Side-chain swaps in a nanobody against a thioesterase domain-containing protein

The target was a thioesterase domain-containing protein: MAAFMQKIPFSQHLGIKVDALQKGMARLSMAIRPEFMTSWGTAHGGSILALLDITLSMTARTLYDPPRSIMTIDLSTQFIGTTTGILRAEGRVLKAGQTTVFCEGEARSDAGELVAKAIGTFRTRSPK

The starting nanobody, numbered sequentially rather than by an antibody scheme, was: QVQLVESGGGSVQAGGSLRLSCAASGNTSSIFVMGWFRQGPGKEREGVASIVRSFGLTYYTDSVKGRFTISQDNAKNTIYLQMNSLKPEDTAMYFCAGQHIYDEDWHEESKVDYWGRGTQVTVSS

Folding the sequences together gives this model.
């Protein structure tokens, strides 16, 4: 993950860590730095969304060997709570077609409280 | 059933290089991580390097960073370990390892699902 994440400047800028990967699942985390906060001092919805998009995209990517490029088609997110600490996200595959992967996931605070819930659709392409 | 077969071990002078190979066969679709462990004389088996196959992500223990490079050829279900600037301390039996799950503790034996038989690397002063 470190080499792949180093090739993605946005993920590197966010300081995203890979906590676990397996076929059909990814868990990522991100510390909510002051730059990632609202004026109210809690995680910005955009920061939460970025982590969820990357987490679900990575979840979809775990299904393919050799790897495929993954493009987000849609991401629907309900923002339920927030955090000032570490944001942790987990994604799971709902269904995979030949070129389309449906994923769901959630983001939680370090204390385990639900921060956001998402569903997403991803398109795959074989590298060529 | 998964089989891991190492090759490329041998003897070399300090400062030299060796390249290890590990070919995986059988039901390899569930192997998410492949890597190398080593066991030196009188020591416990320790992680050396790993690669997350579908992502190409690589991880190394501190003692080998900058000297060893793990790589893969997924078409052949094979990983490699290029070992440069070898030291006597690198003398060990090197084992190929396969894992179903990547996490930060990839270097612990308890995380390994499949082991190869090992190949000996000996580095003389």
């Amino acid at each position: 993950m470190a080499a792949f994440m180093q090739k993605i400047p946005f993920s590197q800028h966010l300081g995203i860590k890979v906590d676990a990967l397996q076929k059909g699942m990814a868990r990522l985390s991100m510390a909510i730095r002051p730059e990632f906060m609202t004026s109210w001092g809690t995680a910005h919805g955009g920061s939460i969304l970025a982590l969820l998009d990357i987490t679900l995209s990575m979840t979809a990517r775990t299904l393919y060997d050799p790897p495929r490029s993954i493009m987000t088609i849609d991401l629907s997110t309900q923002f339920i709570g927030t955090t000032t600490g570490i944001l942790r996200a987990e994604g799971r595959v709902l269904k995979a077609g030949q070129t389309t992967v449906f994923c769901e996931g959630e983001a939680r605070s370090d204390a385990g409280e639900l921060v956001a819930k998402a569903i997403g659709t991803f398109r795959t392409r074989s590298p060529k | 059933q998964v089989q891991l077969v190492e090759s490329g071990g041998g003897s070399v002078q300090a400062g030299g290089s060796l390249r290890l190979s590990c070919a995986a066969s059988g039901n390899t679709s569930s192997i998410f991580v492949m890597g190398w462990f080593r066991q030196g004389p009188g020591k416990e088996r320790e992680g050396v390097a790993s690669i997350v196959r579908s992502f190409g992500l690589t991880y190394y223990t501190d003692s080998v960073k900058g000297r060893f490079t793990i790589s893969q050829d997924n078409a052949k279900n094979t990983i490699y370990l290029q070992m440069n600037s070898l030291k006597p301390e690198d003398t060990a039996m090197y084992f190929c390892a396969g894992q179903h799950i990547y996490d930060e503790d990839w270097h612990e034996e308890s995380k390994v699902d499949y082991w190869g038989r090992g190949t000996q690397v000996t580095v003389s002063s």

All structures and binding outcomes described here were predicted by computation, and none was measured in an assay.

The first variant combined Phe55→Leu in CDR2 with Tyr102→Trp in CDR3, and showed a predicted gain in affinity over the starting design. Leu55 kept the phenylalanine's contacts with target Leu21, Met58 and Arg61 but gave up Thr62, while binder Val52 gained a contact with target Leu21. Trp102 preserved the packing on target Val18 and the backbone hydrogen bond to Leu21, and its larger ring also reached Ala20. Either swap could have improved the fit to these largely nonpolar residues. Both were kept, and this variant became the template, the design on which further swaps were made.

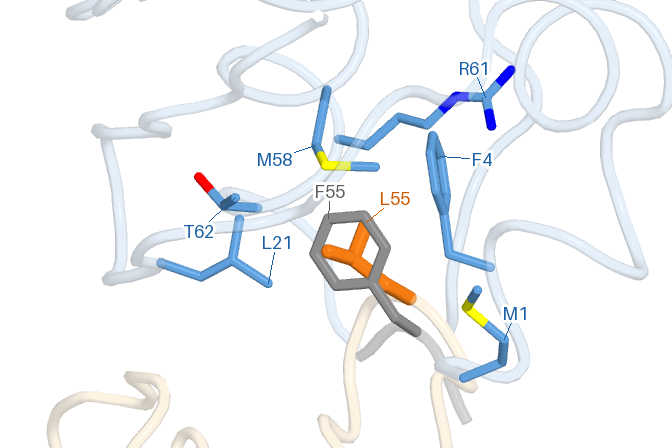
Phe55→Leu near target Leu21, Met58, Arg61 and Thr62, with the old side chain gray, the new one orange and target residues blue. Throughout, dashed lines are the polar contacts of just the one model drawn; only those that persist from model to model count as bonds in the text.

The Ser29→Ala variant was built from the template and was modelled as neither stronger nor weaker. Both residues only grazed target Lys23 from CDR1, which suggested that the serine hydroxyl contributed little. Ser29 stayed.

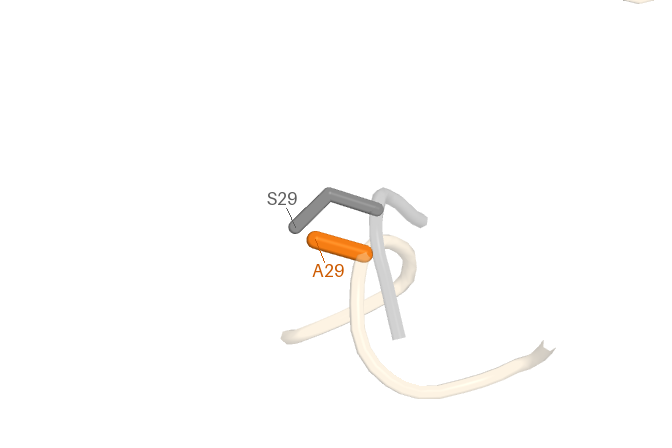
Ser29→Ala, with no target residue close enough to be drawn.

With Ile101→Met applied in CDR3, predicted binding was enhanced. Both side chains rested against target Gln22, so the contacts did not explain the gain, although the flexible, unbranched methionine may have settled there more easily. Met101 entered the template.

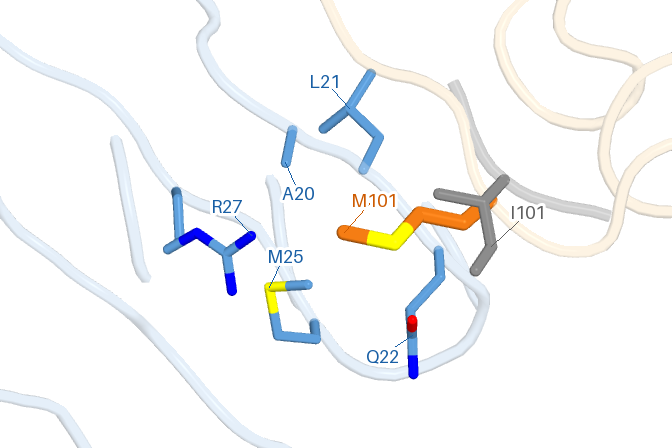
Ile101→Met beside target Ala20, Leu21 and Gln22.

As a variant of the template, Phe32→Gly was predicted to be a far weaker binder. The CDR1 phenylalanine had lain against target Leu21, Gln22, Lys23 and Thr62, and without it the nanobody could not be placed reliably on the target. The ring probably served as an anchor, and glycine may also have loosened the loop. Phe32 was retained.

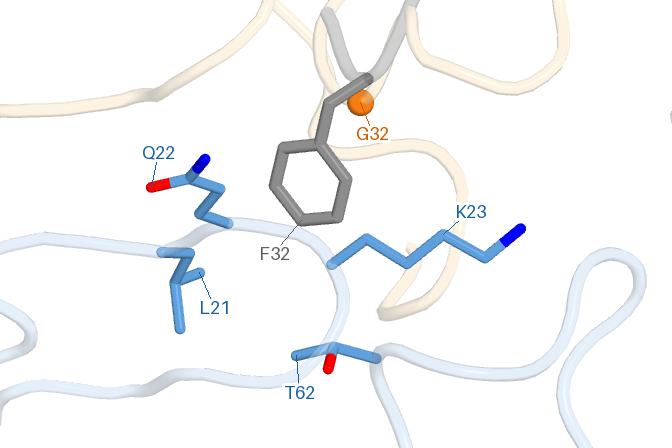
Phe32→Gly with target Leu21, Gln22, Lys23 and Thr62.

In computed binding, the Ser54→Arg variant was impaired. The CDR2 serine had touched target Thr62 and Asp65 and hydrogen-bonded to the Thr62 backbone. Arginine bonded instead to the backbone of target Leu63 and lay along Lys23, Tyr64 and Asp65. This brought its positive charge close to that of Lys23, and binder Arg53 lost its salt bridge to target Asp65. Repulsion and crowding plausibly outweighed the new contacts, and the swap was dropped.

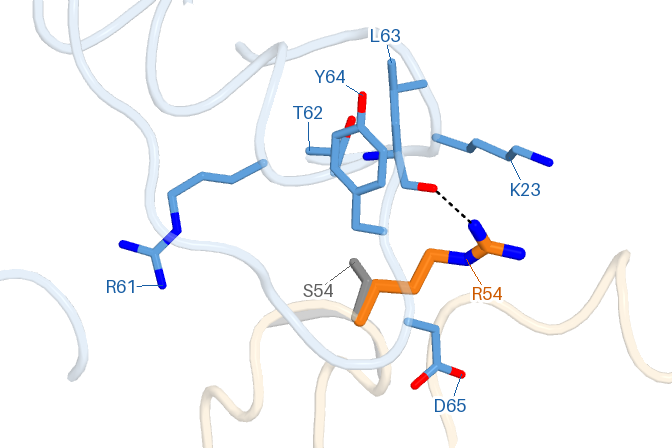
Ser54→Arg among target Lys23, Thr62, Leu63, Tyr64 and Asp65.

Met101→Phe improved predicted binding. The ring kept the contact with target Gln22 and extended to Ala20. Elsewhere, binder Ser29 gained a backbone hydrogen bond to target Lys23, and binder Trp102 packed against target Leu21. A flat, rigid side chain seemed to cover this stretch of strand better than methionine had, and Phe101 joined the template.

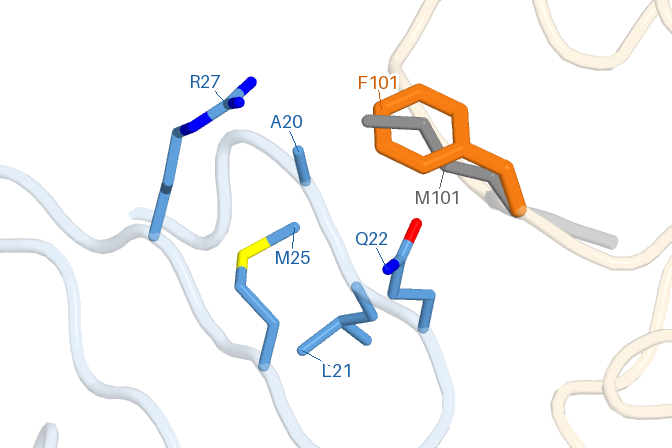
Met101→Phe beside target Ala20, Leu21 and Gln22.

Variant Arg53→Ser, modelled against the target, showed essentially no change in affinity. A hydrogen bond replaced the CDR2 arginine's packing and salt bridge with target Asp65, and binder Asn74 lost its own hydrogen bond to that aspartate. The salt bridge apparently added little, as is common where water competes for charged groups. The template kept Arg53.

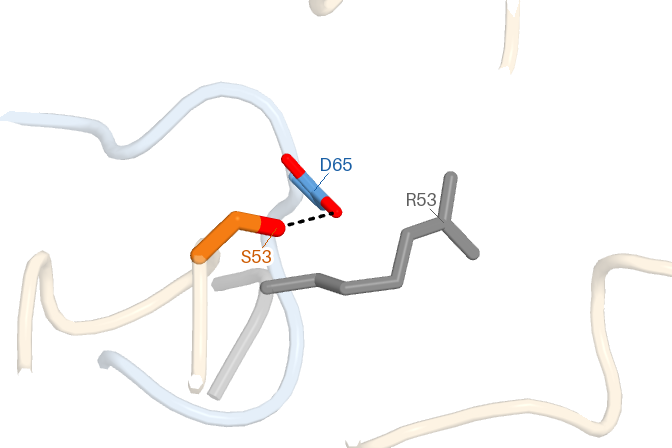
Arg53→Ser next to target Asp65.

A variant carrying Arg53→Ser, Leu57→Tyr and Asp105→Arg was built from the template and was predicted to be the stronger binder. In CDR2, Leu57 had touched only target Met5, whereas tyrosine spread over Met5, Gln6, Lys7 and Met58 and hydrogen-bonded to the Gln6 backbone. Binder Tyr59 and Trp102 both gained contact with target Ala3. Ser53 merely brushed target Asp65 and Pro67, and binder position 105 made no lasting contact before or after. Tyr57 was therefore the likeliest contributor, though it was not tested alone. All three swaps passed into the template.

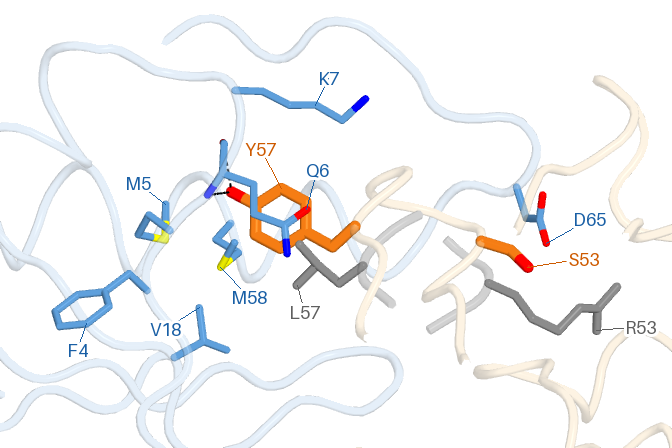
Leu57→Tyr and Arg53→Ser with target Met5, Gln6, Lys7, Met58 and Asp65.

With Tyr57→Leu, Phe101→Val and Lys111→Ser applied, expected binding was greatly reduced. Leu57 only skimmed the target and lacked the hydrogen bond to its Gln6. Binder Thr58 also lost a backbone hydrogen bond to that residue, and binder Tyr59 and Trp102 left target Ala3. Val101 reached target Gln22 but not Ala20, while binder position 111 had no stable contact either way. Shrinking the two aromatic residues probably caused the loss, but their shares could not be separated. The template was unchanged.

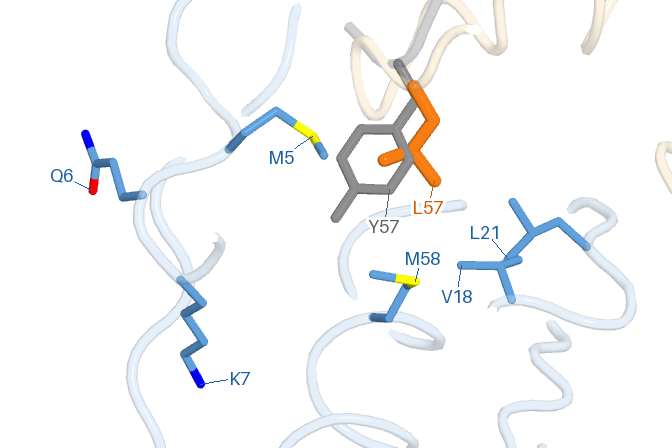
Tyr57→Leu near target Met5, Gln6, Lys7, Leu21 and Met58.

As a variant of the template, Trp102→Tyr was a far weaker binder by prediction. Tyrosine kept the backbone hydrogen bond to target Leu21 and touched Val18 and Ala20, but lacked tryptophan's packing on Ala3 and Leu21. Binder Phe32, Ser54 and Leu55 lost contact with target Lys23, Thr62 and Leu21, respectively. New contacts, including a backbone hydrogen bond between binder Glu104 and target Asp19, did not compensate. This isolated reversal suggested that the broad indole ring helped span the target's strand and N-terminal loop. Trp102 stayed.

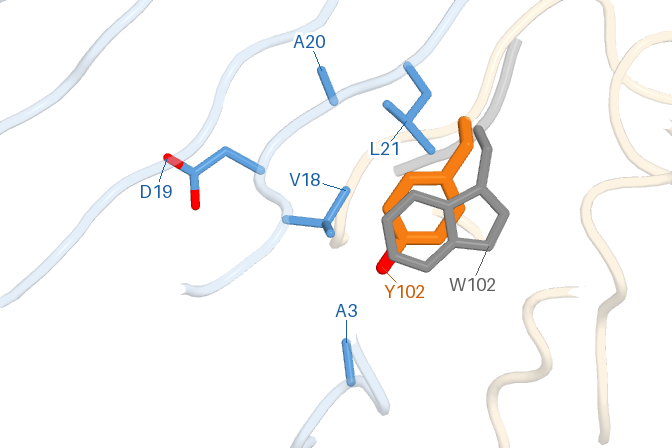
Trp102→Tyr with target Ala3, Val18, Ala20 and Leu21.

In modelled binding, the Tyr59→Gly variant was severely impaired. The CDR2 tyrosine had touched only target Ala3, and glycine made no persistent contact. The damage spread to binder Tyr57, which lost its packing on target Met5 and Met58 and its hydrogen bond to Gln6. Tyr59 thus appeared to support its neighbor's contacts as well as making its own, and it was kept.

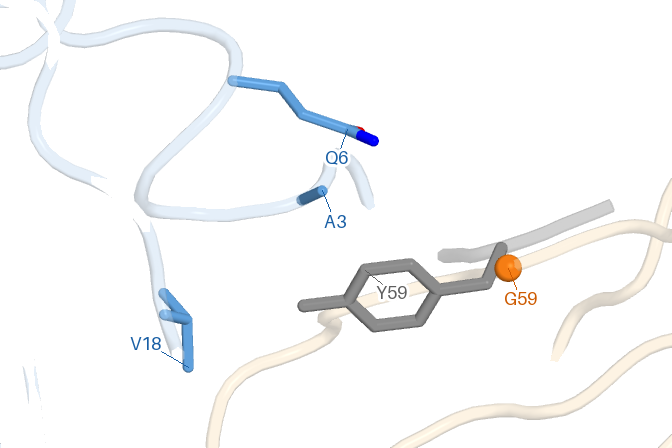
Tyr59→Gly near target Ala3, Gln6 and Val18.

Together, Ser29→Thr, Tyr59→Arg and Phe101→Trp sharply weakened predicted binding. Thr29 lost the backbone hydrogen bond to target Lys23, Arg59 found no steady partner, and Trp101 held target Gln22 but not Ala20. Binder Tyr57 shifted onto target Leu21, again losing its Met58 contact and Gln6 hydrogen bond. The resemblance to the glycine variant pointed toward position 59, although any of the swaps could have contributed. None was adopted.

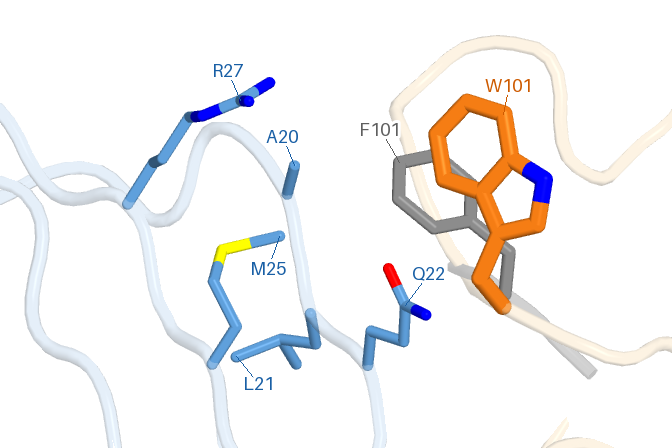
Phe101→Trp beside target Ala20, Leu21 and Gln22.

The variant with Phe32→Ile, Tyr57→Phe and Asp103→Glu showed a computed loss in affinity. Ile32 retained target Leu21, Gln22 and Thr62 but no longer reached Lys23. Phe57 still covered target Met5, Gln6 and Met58 and exchanged Lys7 for Val18, but it had no hydroxyl to bond with the Gln6 backbone. In CDR3, Asp103 had rested on target Ala20, whereas glutamate only grazed Asp19 and Ala20. Each swap gave up something, so none could be singled out, and the template stood.

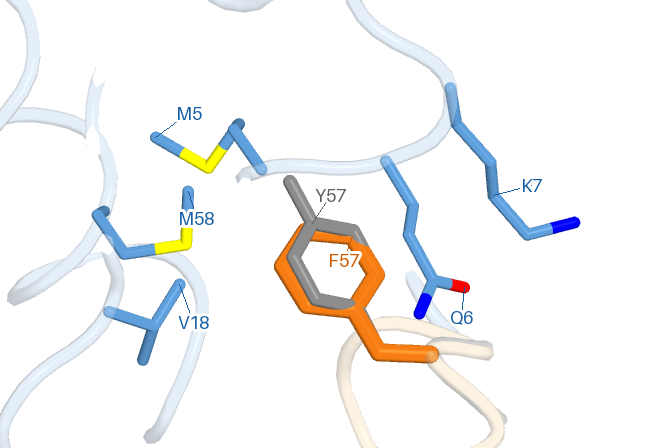
Tyr57→Phe among target Met5, Gln6, Lys7, Val18 and Met58.

The Leu55→Glu variant was built from the template and was predicted to be much the weaker binder. Glutamate formed a salt bridge with target Arg61 and touched Pro67, but abandoned Leu21 and Met58. Nearby contacts rearranged, with binder Val52 leaving target Leu21 and binder Tyr57 moving from target Met5 to Phe4. The charge pair was apparently poor compensation for lost hydrophobic packing. Leu55 remained.

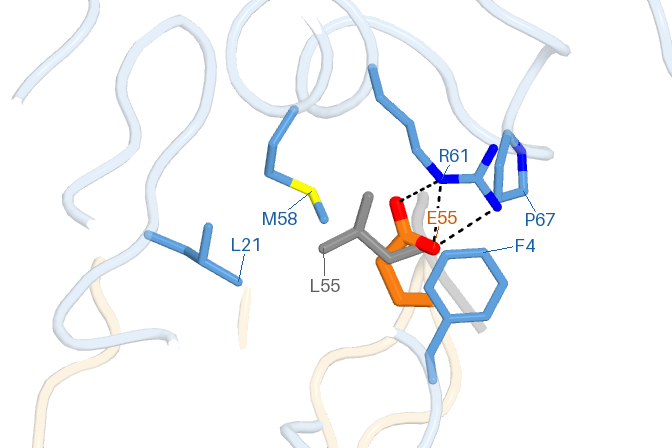
Leu55→Glu with target Leu21, Met58, Arg61 and Pro67.

With Tyr59→His applied, modelled binding was reduced. Histidine touched target Met1 instead of Ala3. Binder Tyr57 lost target Met5 and the Gln6 hydrogen bond, and binder Trp102 lost target Ala3. The penalty was milder than with glycine, so a smaller ring may have filled part of tyrosine's role. The template kept Tyr59.

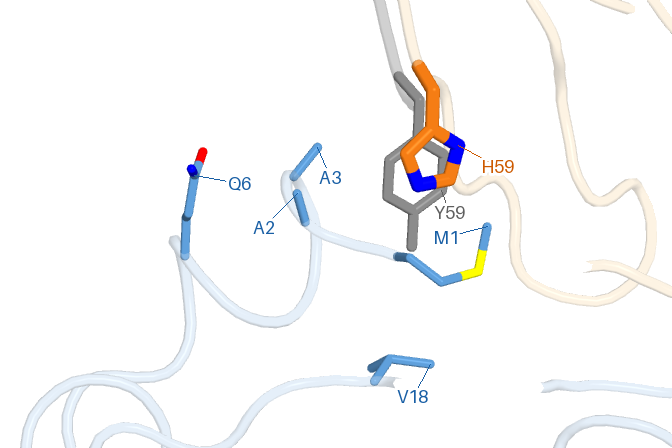
Tyr59→His near target Met1, Ala3 and Gln6.

As a variant of the template, the combination of Gly56→Glu, Tyr57→Asp and Tyr59→His was expected to be a far weaker binder. Glu56 touched target Pro67, Asp57 lay against target Ala2 and Ala3 and bonded to the Ala3 backbone, and His59 packed on and bonded to target Met1. The tyrosine's contacts with target Met5, Gln6, Lys7 and Met58 were gone, as was binder Thr58's bond to Gln6. New hydrogen bonds seemingly could not replace broad aromatic coverage, and the swaps were discarded.

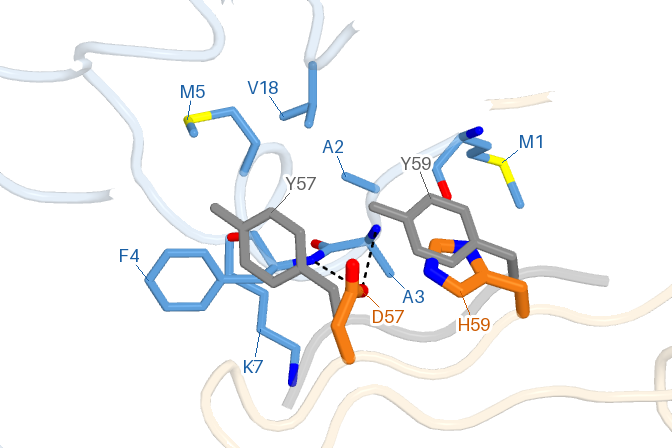
Tyr57→Asp and Tyr59→His with target Met1, Ala2, Ala3 and Met5.

In predicted binding, the variant with Tyr57→Trp, Tyr59→Phe and Asp103→Asn was heavily impaired. Trp57 found nonpolar partners in target Phe4, Met5, Val18, Leu21 and Met58, but neither it nor binder Thr58 bonded to target Gln6. Phe59 and binder Trp102 lost touch with target Ala3, while Asn103 kept target Ala20. Extra hydrophobic contact appeared not to make up for the altered hold on the N-terminal loop, though no single swap could be blamed. The template was retained.

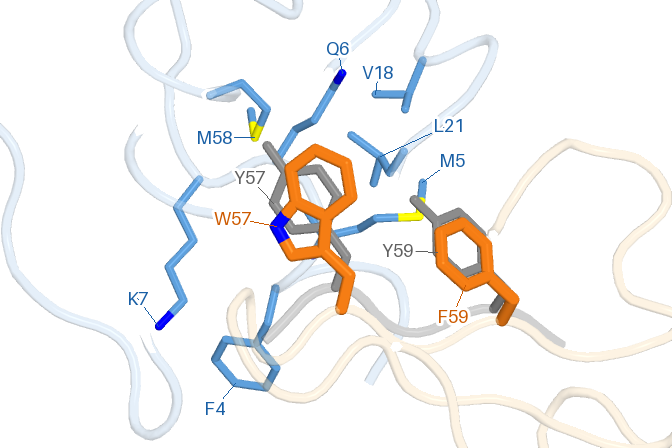
Tyr57→Trp and Tyr59→Phe with target Phe4, Met5, Gln6, Val18, Leu21 and Met58.

Gly56→Gln had no appreciable effect on computed binding. The CDR2 glycine had made only glancing contact with target Gln6 and Lys7, and glutamine added an equally faint touch on Pro67. The position seemed to have room for a side chain without rewarding this one, so Gly56 stayed.

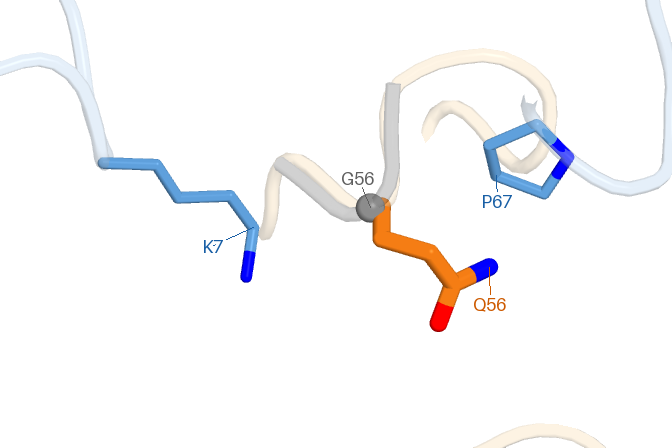
Gly56→Gln near target Lys7 and Pro67.

The best design overall carried Arg53→Ser, Phe55→Leu, Leu57→Tyr, Ile101→Phe, Tyr102→Trp and Asp105→Arg. Its interface was modelled with confidence, and it was predicted to bind far better than the starting nanobody.

Its sequence was: QVQLVESGGGSVQAGGSLRLSCAASGNTSSIFVMGWFRQGPGKEREGVASIVSSLGYTYYTDSVKGRFTISQDNAKNTIYLQMNSLKPEDTAMYFCAGQHFWDERWHEESKVDYWGRGTQVTVSS

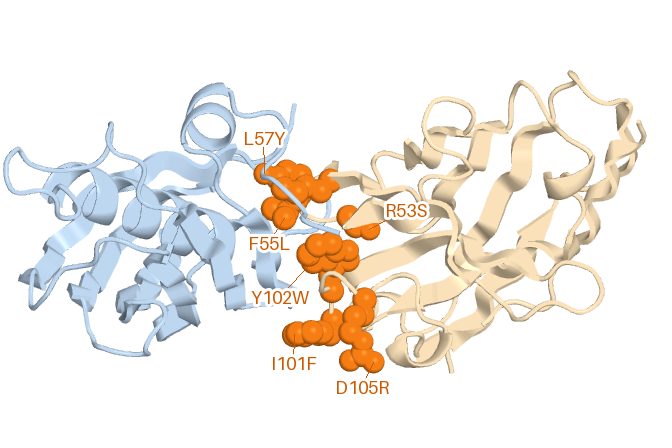
The whole final complex, with the target pale blue, the binder pale orange and side chains that differ from the start as orange spheres.

The predictions favored a binder that surrounded target Leu21 with hydrophobic side chains while holding the target's N-terminal loop. Around Leu21, this meant an aromatic ring at binder position 32 and a nonpolar residue such as leucine at 55, accompanied by Val52. In CDR3, phenylalanine at 101 covered target Ala20 and Gln22, and tryptophan at 102 linked target Ala3, Val18 and Leu21 while pairing with the Leu21 backbone. On the N-terminal loop, the preferred arrangement was binder Tyr57, offering both a ring and a hydrogen bond to target Gln6, apparently supported by Tyr59 and the Thr58 backbone.

Binder positions 29, 53 and 56 tolerated the single swaps tried. The predictions disfavored removing or shrinking the rings at 32, 59 and 102, placing arginine at 54 beside target Lys23, and trading hydrophobic packing at 55 for a salt bridge. Every combination that replaced Tyr57 was also predicted to bind more weakly, even when it made new contacts.